Interviewer: We start with a 64-residue minibinder against the polysaccharide lyase family 8 C-terminal domain-containing protein from Arthrobacter alpinus.

The target: MPHCSGKSCWHWKAPQILRNDAIGQGVEFGNKGAAALFWQAGTVGSISADRAACVMFNGNPGQGTLAVSEPTQGAESVSVTLAGTKYRRITSGSGATLTLDAQGNTVVTIRTAGLLGSTVEIGLHR

The starting design: MSESDLEKLIRKILDLNRSVFRNGPSPESRRIAEEIRREIEEAEADEEVAEALKVLLYGMFERA

A model of the two together, with the target as the first chain:
């Protein structure tokens, strides 16, 4: 058990293993972010992908960072849904568009054609 | 373990697993996985953080 007499030593809530099965693996690191590996389309915690993808999301309600790669290198695009988020603007990154699902959650669609599996970094703002 | 150290480890893990997804496991990817496992242990992360990182680390190497 980590223990500190001062508050400055605790920056983390306990991590949670969100999924570890044939759809994918995912871990949430407190209330700040998550990482997910998708073997196929599916949901890992509050992150959904429409195909195989490697995803890292960090952020708070006002500002977030999404990192996405498409590991087959064959897809034209990847769409990632961030349930419980209300980002409305992409502030950095190229080849990405933002839409909303029926519940108003952020959906980011990343053009992955020609990227050879490289990671796209996307900034998000409320 | 710092927040910056954790993010760096996660990025290494995702990069490795992206490669394993596409190419399958290999002696080289397993060697890299072992190197990352040692980094997790040397970072002195608490047990829960280390376990979570290892779930990600071996994700594409193992089938659920």
């Amino acid at each position: 058990m980590p223990h500190c007499s001062g508050k400055s030593c605790w920056h983390w809530k306990a991590p949670q293993i969100l999924r570890n099965d044939a759809i994918g693996q995912g871990v949430e690191f407190g209330n700040k972010g998550a990482a997910a590996l998708f073997w196929q389309a599916g949901t890992v915690g509050s992150i959904s992908a429409d195909r195989a993808a490697c995803v890292m999301f960090n952020g708070n309600p006002g500002q977030g960072t999404l990192a996405v790669s498409e590991p087959t290198q064959g897809a034209e695009s990847v769409s990632v849904t961030l349930a419980g988020t209300k980002y409305r603007r992409i502030t950095s990154g190229s080849g990405a568009t933002l839409t909303l699902d029926a519940q108003g959650n952020t959906v980011v669609t990343i053009r992955t054609a020609g990227l050879l599996g490289s990671t796209v970094e996307i900034g998000l703002h409320r | 373990m710092s927040e910056s150290d954790l993010e760096k480890l996660i990025r290494k893990i995702l990069d490795l697993n992206r490669s394993v997804f596409r190419n399958g496991p290999s002696p080289e990817s397993r060697r890299i996985a072992e190197e990352i496992r040692r980094e997790i242990e040397e970072a002195e992360a608490d047990e829960e953080v280390a376990e979570a990182l290892k779930v990600l680390l071996y994700g594409m190497f193992e089938r659920a």

How does the binder sit?

Designer: Every structure and binding outcome here is a prediction from modelled complexes, not a measurement. The binder lays helices 1 and 3 across the target's strands. On helix 1, L6, I10 and L14 cover target F29, M56 and L37, while R11 forms a salt bridge with target E121. Further along, binder R18, F21 and R22 meet the loops around target P71. Helix 3 rests A52, V55 and L56 on the target's stretch from P15 to V27, and M60 and R63 on target W39.

Interviewer: Is complex formation favoured or disfavoured by R22Q?

Designer: Strongly disfavoured in the prediction, so the start remains the working design. Binder R22 hydrogen-bonds to the backbone of target T72 and lies against Q73. Glutamine loses both contacts and settles on target P71, suggesting that this loop calls for arginine's reach.

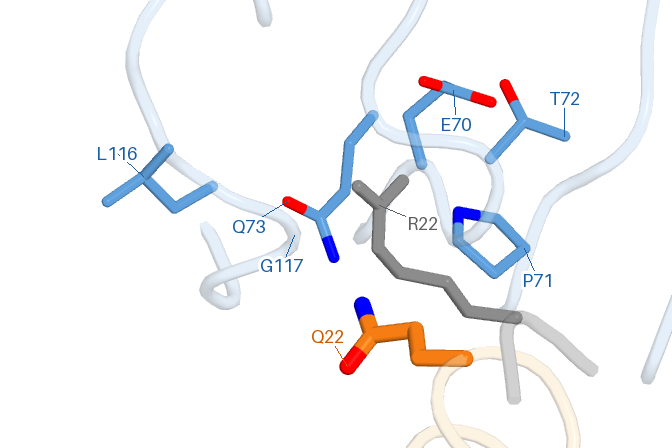
R22Q near target P71, T72 and Q73, with the old side chain gray, the new one orange and target residues blue. Dashes in these pictures mark polar contacts in a single prediction; the text follows the consensus of the predictions, so the two can differ.

Interviewer: True or false: E3A+L56I changes binding very little.

Designer: False; predicted binding deteriorates, and neither edit stays. Alanine at binder position 3 gives up the salt bridge to target K32 and the contact with W12. On helix 3, isoleucine keeps target G26 and V27 but misses Q25. Either loss could matter, and this mutant cannot separate them.

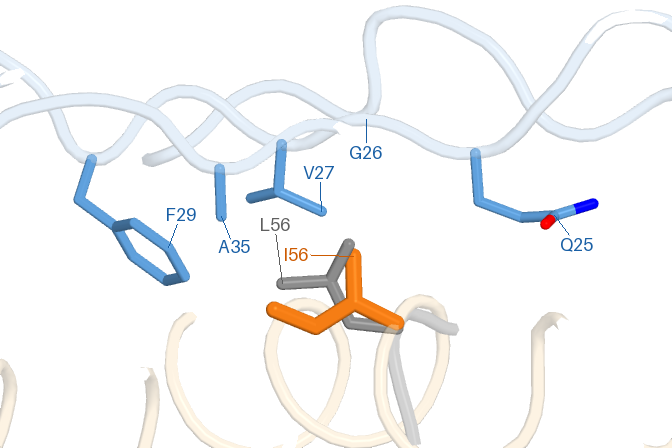
L56I beside target Q25, G26 and V27.

Interviewer: Should I prioritize E51R when choosing which binders to make?

Designer: There is no particular reason to; computed binding is about the same, so E51 stays. This helix 3 position only grazes target I17 with either side chain, which probably explains why reversing its charge matters so little.

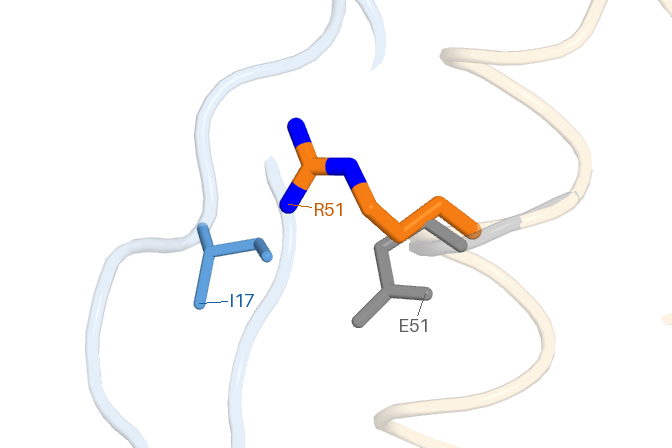
E51R near target I17.

Interviewer: What happens to binding in the L14M mutant?

Designer: It is predicted to go up, and M14 joins the working design. In the middle of helix 1, leucine rests on target L37, whereas the longer, more flexible methionine reaches C54. Binder I10, N17 and L56 also gain contacts with target A35, C54 and L37, respectively. That broader packing may outweigh binder R18 losing target C54 and its hydrogen bond to T119.

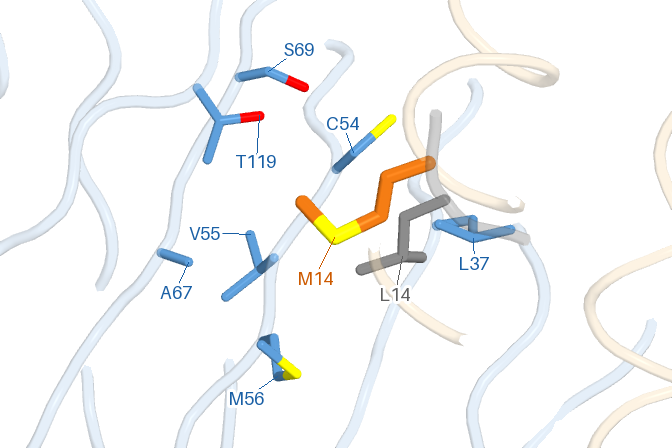
L14M among target L37, C54 and M56.

Interviewer: Does V55H+G59N favour or disfavour the complex?

Designer: It heavily disfavours the modelled complex, so both edits are dropped. Binder H55 touches target I17 and N20 as valine does. Binder G59 only skims target N20 and Q25, while asparagine hydrogen-bonds to both, and binder L56 loses target G26. Crowding, or the cost of stripping water from polar groups, might outweigh the new bonds, but neither edit can be singled out.

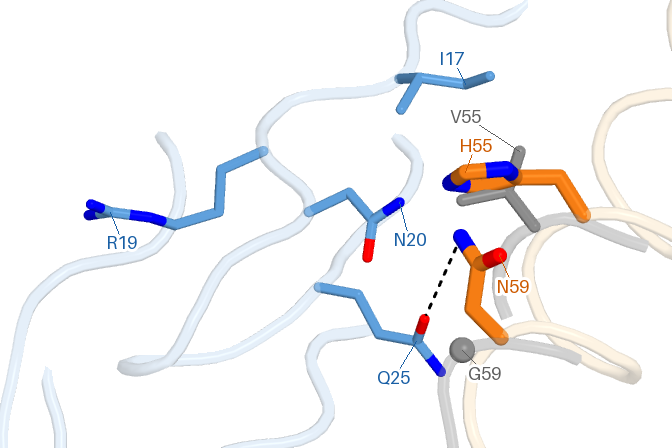
V55H+G59N facing target I17, N20 and Q25.

Interviewer: True or false: N17Q makes little difference relative to the working design.

Designer: True, as predicted, and N17 stays. Glutamine keeps this helix 1 position against target L37 and C54, adding W39 and a hydrogen bond to the F38 backbone. The extra contacts bring no clear benefit, perhaps because a longer side chain costs more to hold still.

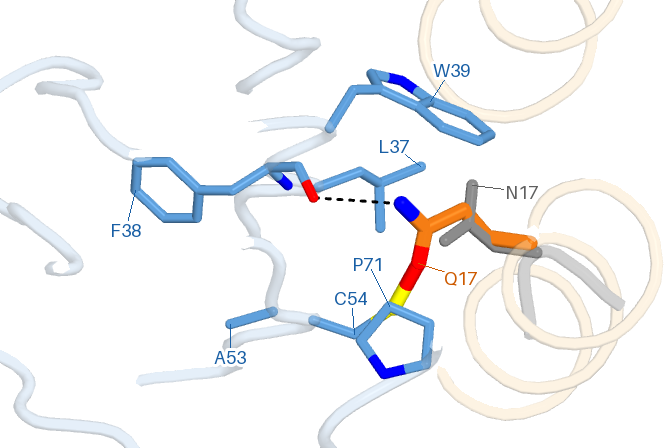
N17Q beside target L37, F38, W39 and C54.

Interviewer: Does R11T deserve priority?

Designer: No; expected binding falls sharply, and the edit is set aside. Binder R11 lies across target M56 and pairs with E121. Threonine hardly reaches M56 and makes no salt bridge. The cause could be lost packing, lost charge pairing or threonine's poor fit in a helix.

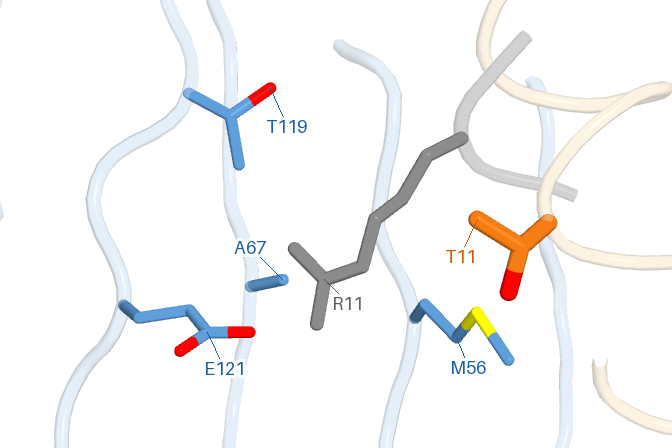
R11T near target M56 and E121.

Interviewer: What happens to binding with L6Q+E48K?

Designer: It likely stays put, by the prediction, so the working design is unchanged. Binder Q6 keeps leucine's contact with target F29 but loses W12. On helix 3, K48 rests on target P15 just as glutamate does. Both positions seem tolerant, although opposing effects could cancel.

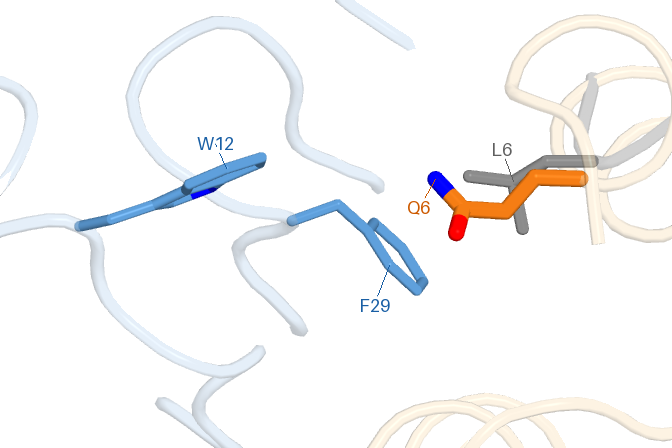
L6Q beside target W12 and F29.

Interviewer: Is complex formation favoured or disfavoured by D46E?

Designer: Neither; modelled formation is essentially unaffected, and D46 stays. In the working design this binder loop residue has no lasting contact with the target, and glutamate, slightly longer with the same charge, finds none either.

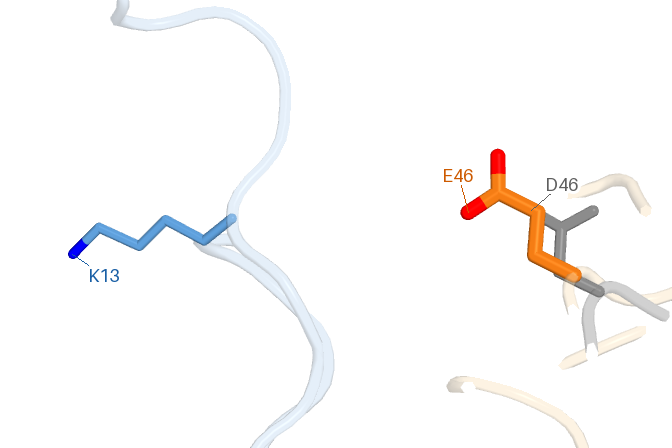
D46E with target K13.

Interviewer: True or false: E3D+V55F leaves binding much as it is.

Designer: False; computed binding weakens, so the pair is dropped. The shorter binder D3 keeps the salt bridge to target K32 but no longer packs against it. Binder F55 adds target Q25 and V27 to valine's I17 and N20, while binder R63 loses a hydrogen bond to the backbone of target A22. This mutant alone cannot say which edit is responsible.

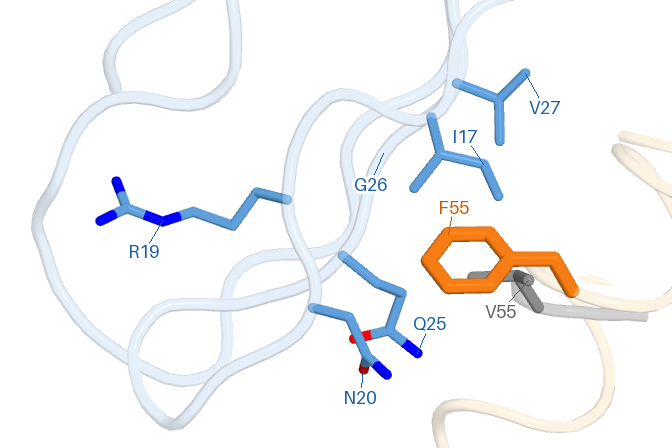
V55F against target I17, N20, Q25 and V27.

Interviewer: Should I put G59S high on my list?

Designer: No, deprioritize it; predicted binding falls steeply, and glycine stays. Serine presses on target Q25, which glycine only brushes, and the binder shifts. Over on helix 1, I10, N17 and R18 lose target A35, C54 and P71, respectively. Helix 3 seems to have no room for a side chain here, which also fits the mutant containing G59N.

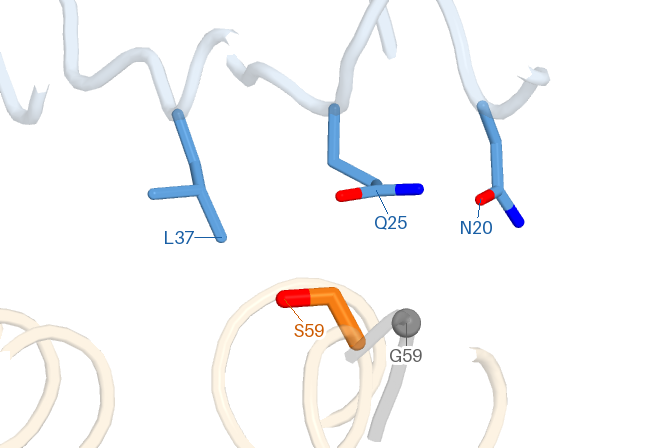
G59S near target N20, Q25 and L37.

Interviewer: What does M60R do to binding?

Designer: It is expected to go up, and R60 joins M14 in the working design. Both side chains lie against target W39 near the end of helix 3. Arginine may suit that aromatic ring through a cation–π interaction, though that is an inference. Elsewhere, binder M14 gains target A35, L37 and M56 while some other helix 1 contacts lapse, so the benefit may not be wholly local.

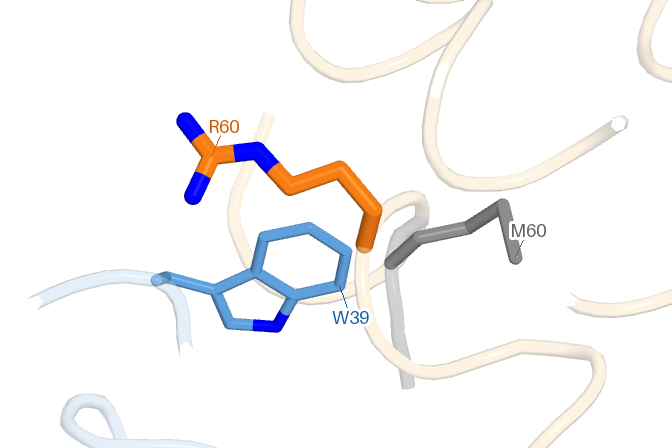
M60R beside target W39.

Interviewer: Does the binder edit A52F favour or disfavour the complex?

Designer: It greatly disfavours it in the prediction, so alanine stays. Binder A52 tucks against target V27 and F29. With phenylalanine, no reliable placement of the binder emerges, so there are no new contacts to interpret. The ring is plausibly too large for the space.

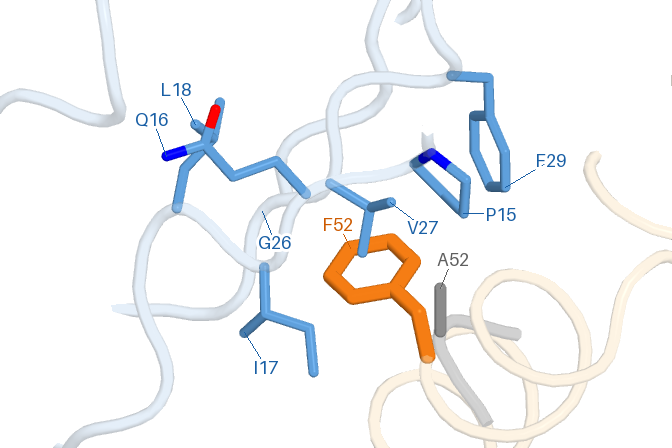
A52F laid onto the earlier design's pose, near target P15, V27 and F29.

Interviewer: True or false: A52M changes binding very little.

Designer: False; modelled binding deteriorates badly, and the edit is dropped. Methionine keeps target V27 but trades F29 for P15, Q16 and I17, while binder E48 and L56 lose target P15 and G26. Both replacements suggest that a small residue here lets helix 3 sit close.

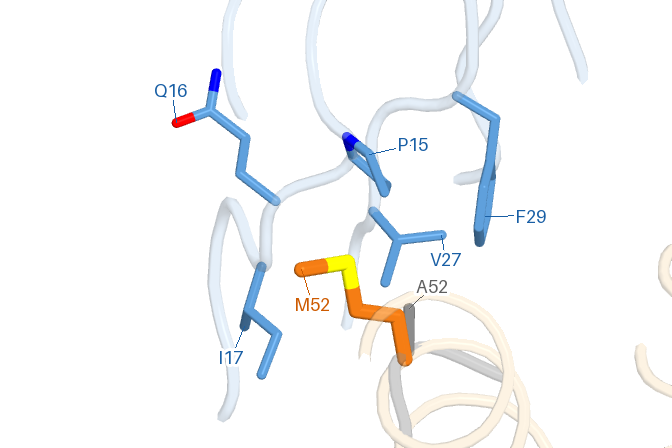
A52M among target P15, Q16, I17 and V27.

Interviewer: Should I prioritize R18H+F21Y?

Designer: No; predicted binding falls, and neither edit is kept. Binder H18 preserves arginine's hydrogen bonds to target S69 and the G117 backbone, but loses C54. Binder Y21 keeps target W39 and P71, gains C54 and a hydrogen bond to the F38 backbone, and leaves T72. Histidine's shorter reach or a buried tyrosine hydroxyl could each be the cost.

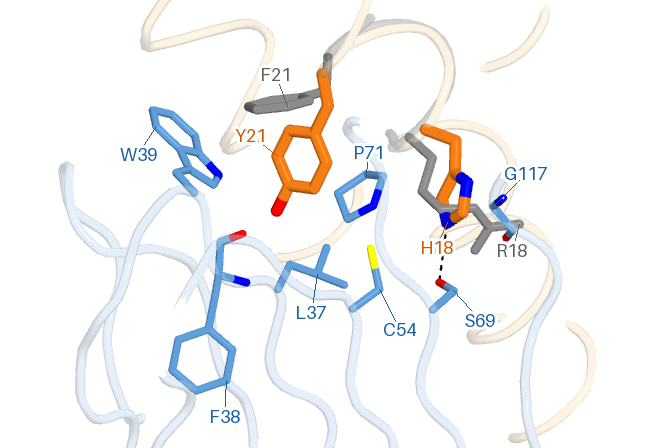
R18H+F21Y near target F38, W39, S69, P71 and G117.

Interviewer: What happens to binding in the L56H+R63F mutant?

Designer: It is predicted to drop a long way, so the working design stands. Binder L56 nestles against target Q25, G26, V27 and L37, and binder R63 hydrogen-bonds to the backbone of target N20 and D21. The mutant has no trustworthy pose, so any explanation is tentative: histidine brings polarity into a packed site, and phenylalanine cannot make arginine's bonds.

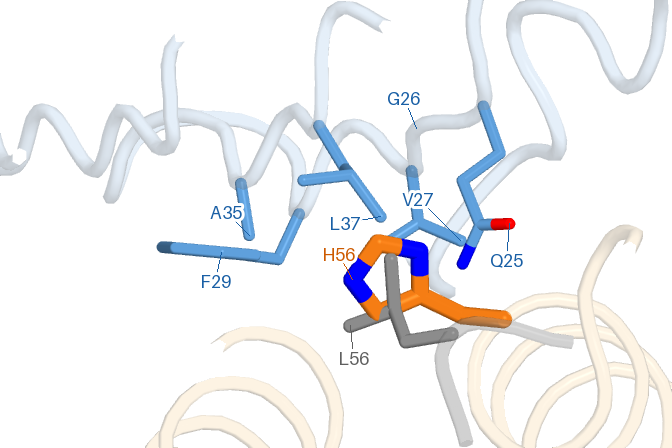
L56H with target Q25, G26, V27 and L37.

Interviewer: Is complex formation favoured or disfavoured by R11F+R18K?

Designer: Favoured, as computed, and both edits enter the working design. Binder F11 gives up the salt bridge to target E121 but covers M56 and adds A67. Binder K18 keeps arginine's packing on target C54, S69 and P71, and its hydrogen bonds to S69 and the G117 backbone. Neither edit earns the credit alone, but alongside R11T, this suggests that covering M56 matters more than the salt bridge.

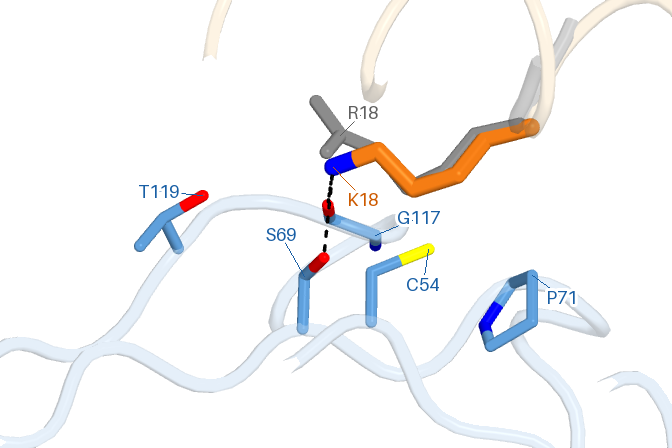
R18K beside target C54, S69, P71 and G117.

Interviewer: True or false: V55F by itself changes binding very little.

Designer: True in the prediction, so binder V55 stays. The ring keeps target I17, N20 and Q25 and adds V27, while binder R63 loses its hydrogen bond to the backbone of target D21. This hints that E3D is the liability in E3D+V55F, although the surrounding design differs.

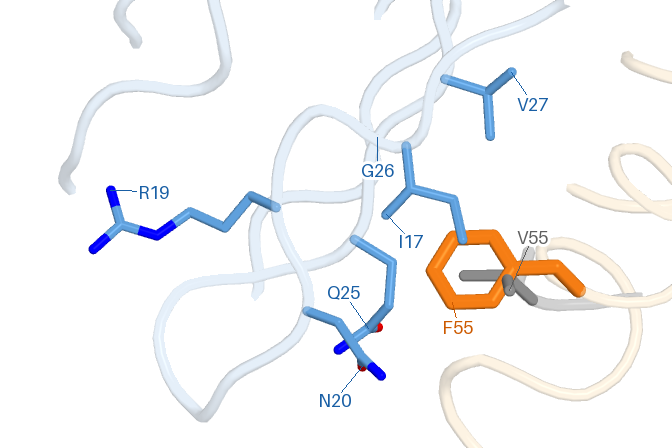
V55F near target I17, N20, Q25 and V27.

Interviewer: Which design comes out best overall?

Designer: The one carrying R11F+L14M+R18K+M60R, which has a confidently modelled interface and is predicted to bind far better than the start.

Its sequence: MSESDLEKLIFKIMDLNKSVFRNGPSPESRRIAEEIRREIEEAEADEEVAEALKVLLYGRFERA

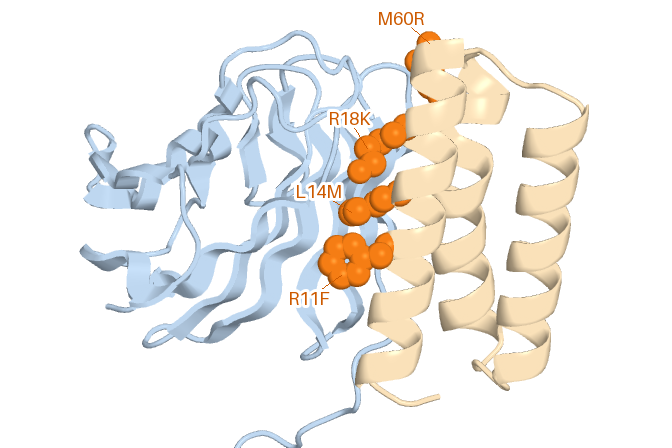
The whole final complex, with the target pale blue, the binder pale orange and side chains that differ from the start as orange spheres.

Interviewer: So what does this target want from a binder?

Designer: On helix 1, the predictions favour substantial hydrophobic side chains over the strands: I10, F11 and M14 covering target F29, M56, A67, L37 and C54. Toward the loops, they favour F21 against target W39 and P71, flanked by long, positively charged hydrogen-bond donors, K18 for target S69 and G117, and R22 for the backbone of target T72.

On helix 3, they favour a close fit, with small A52 and G59, L56 against the target's Q25 to V27 strand, and R60 on target W39. Binder position 55 accepts valine or phenylalanine. Keeping binder E3 near target K32 and R63 near target N20 and D21 looks prudent, though that evidence comes only from paired edits.

They argue against enlarging binder positions 52 and 59, putting a short polar residue at 11, or trading R22 for glutamine. Peripheral edits at binder 46 and 51 offer little, and an added hydrogen bond is no guarantee of better predicted binding.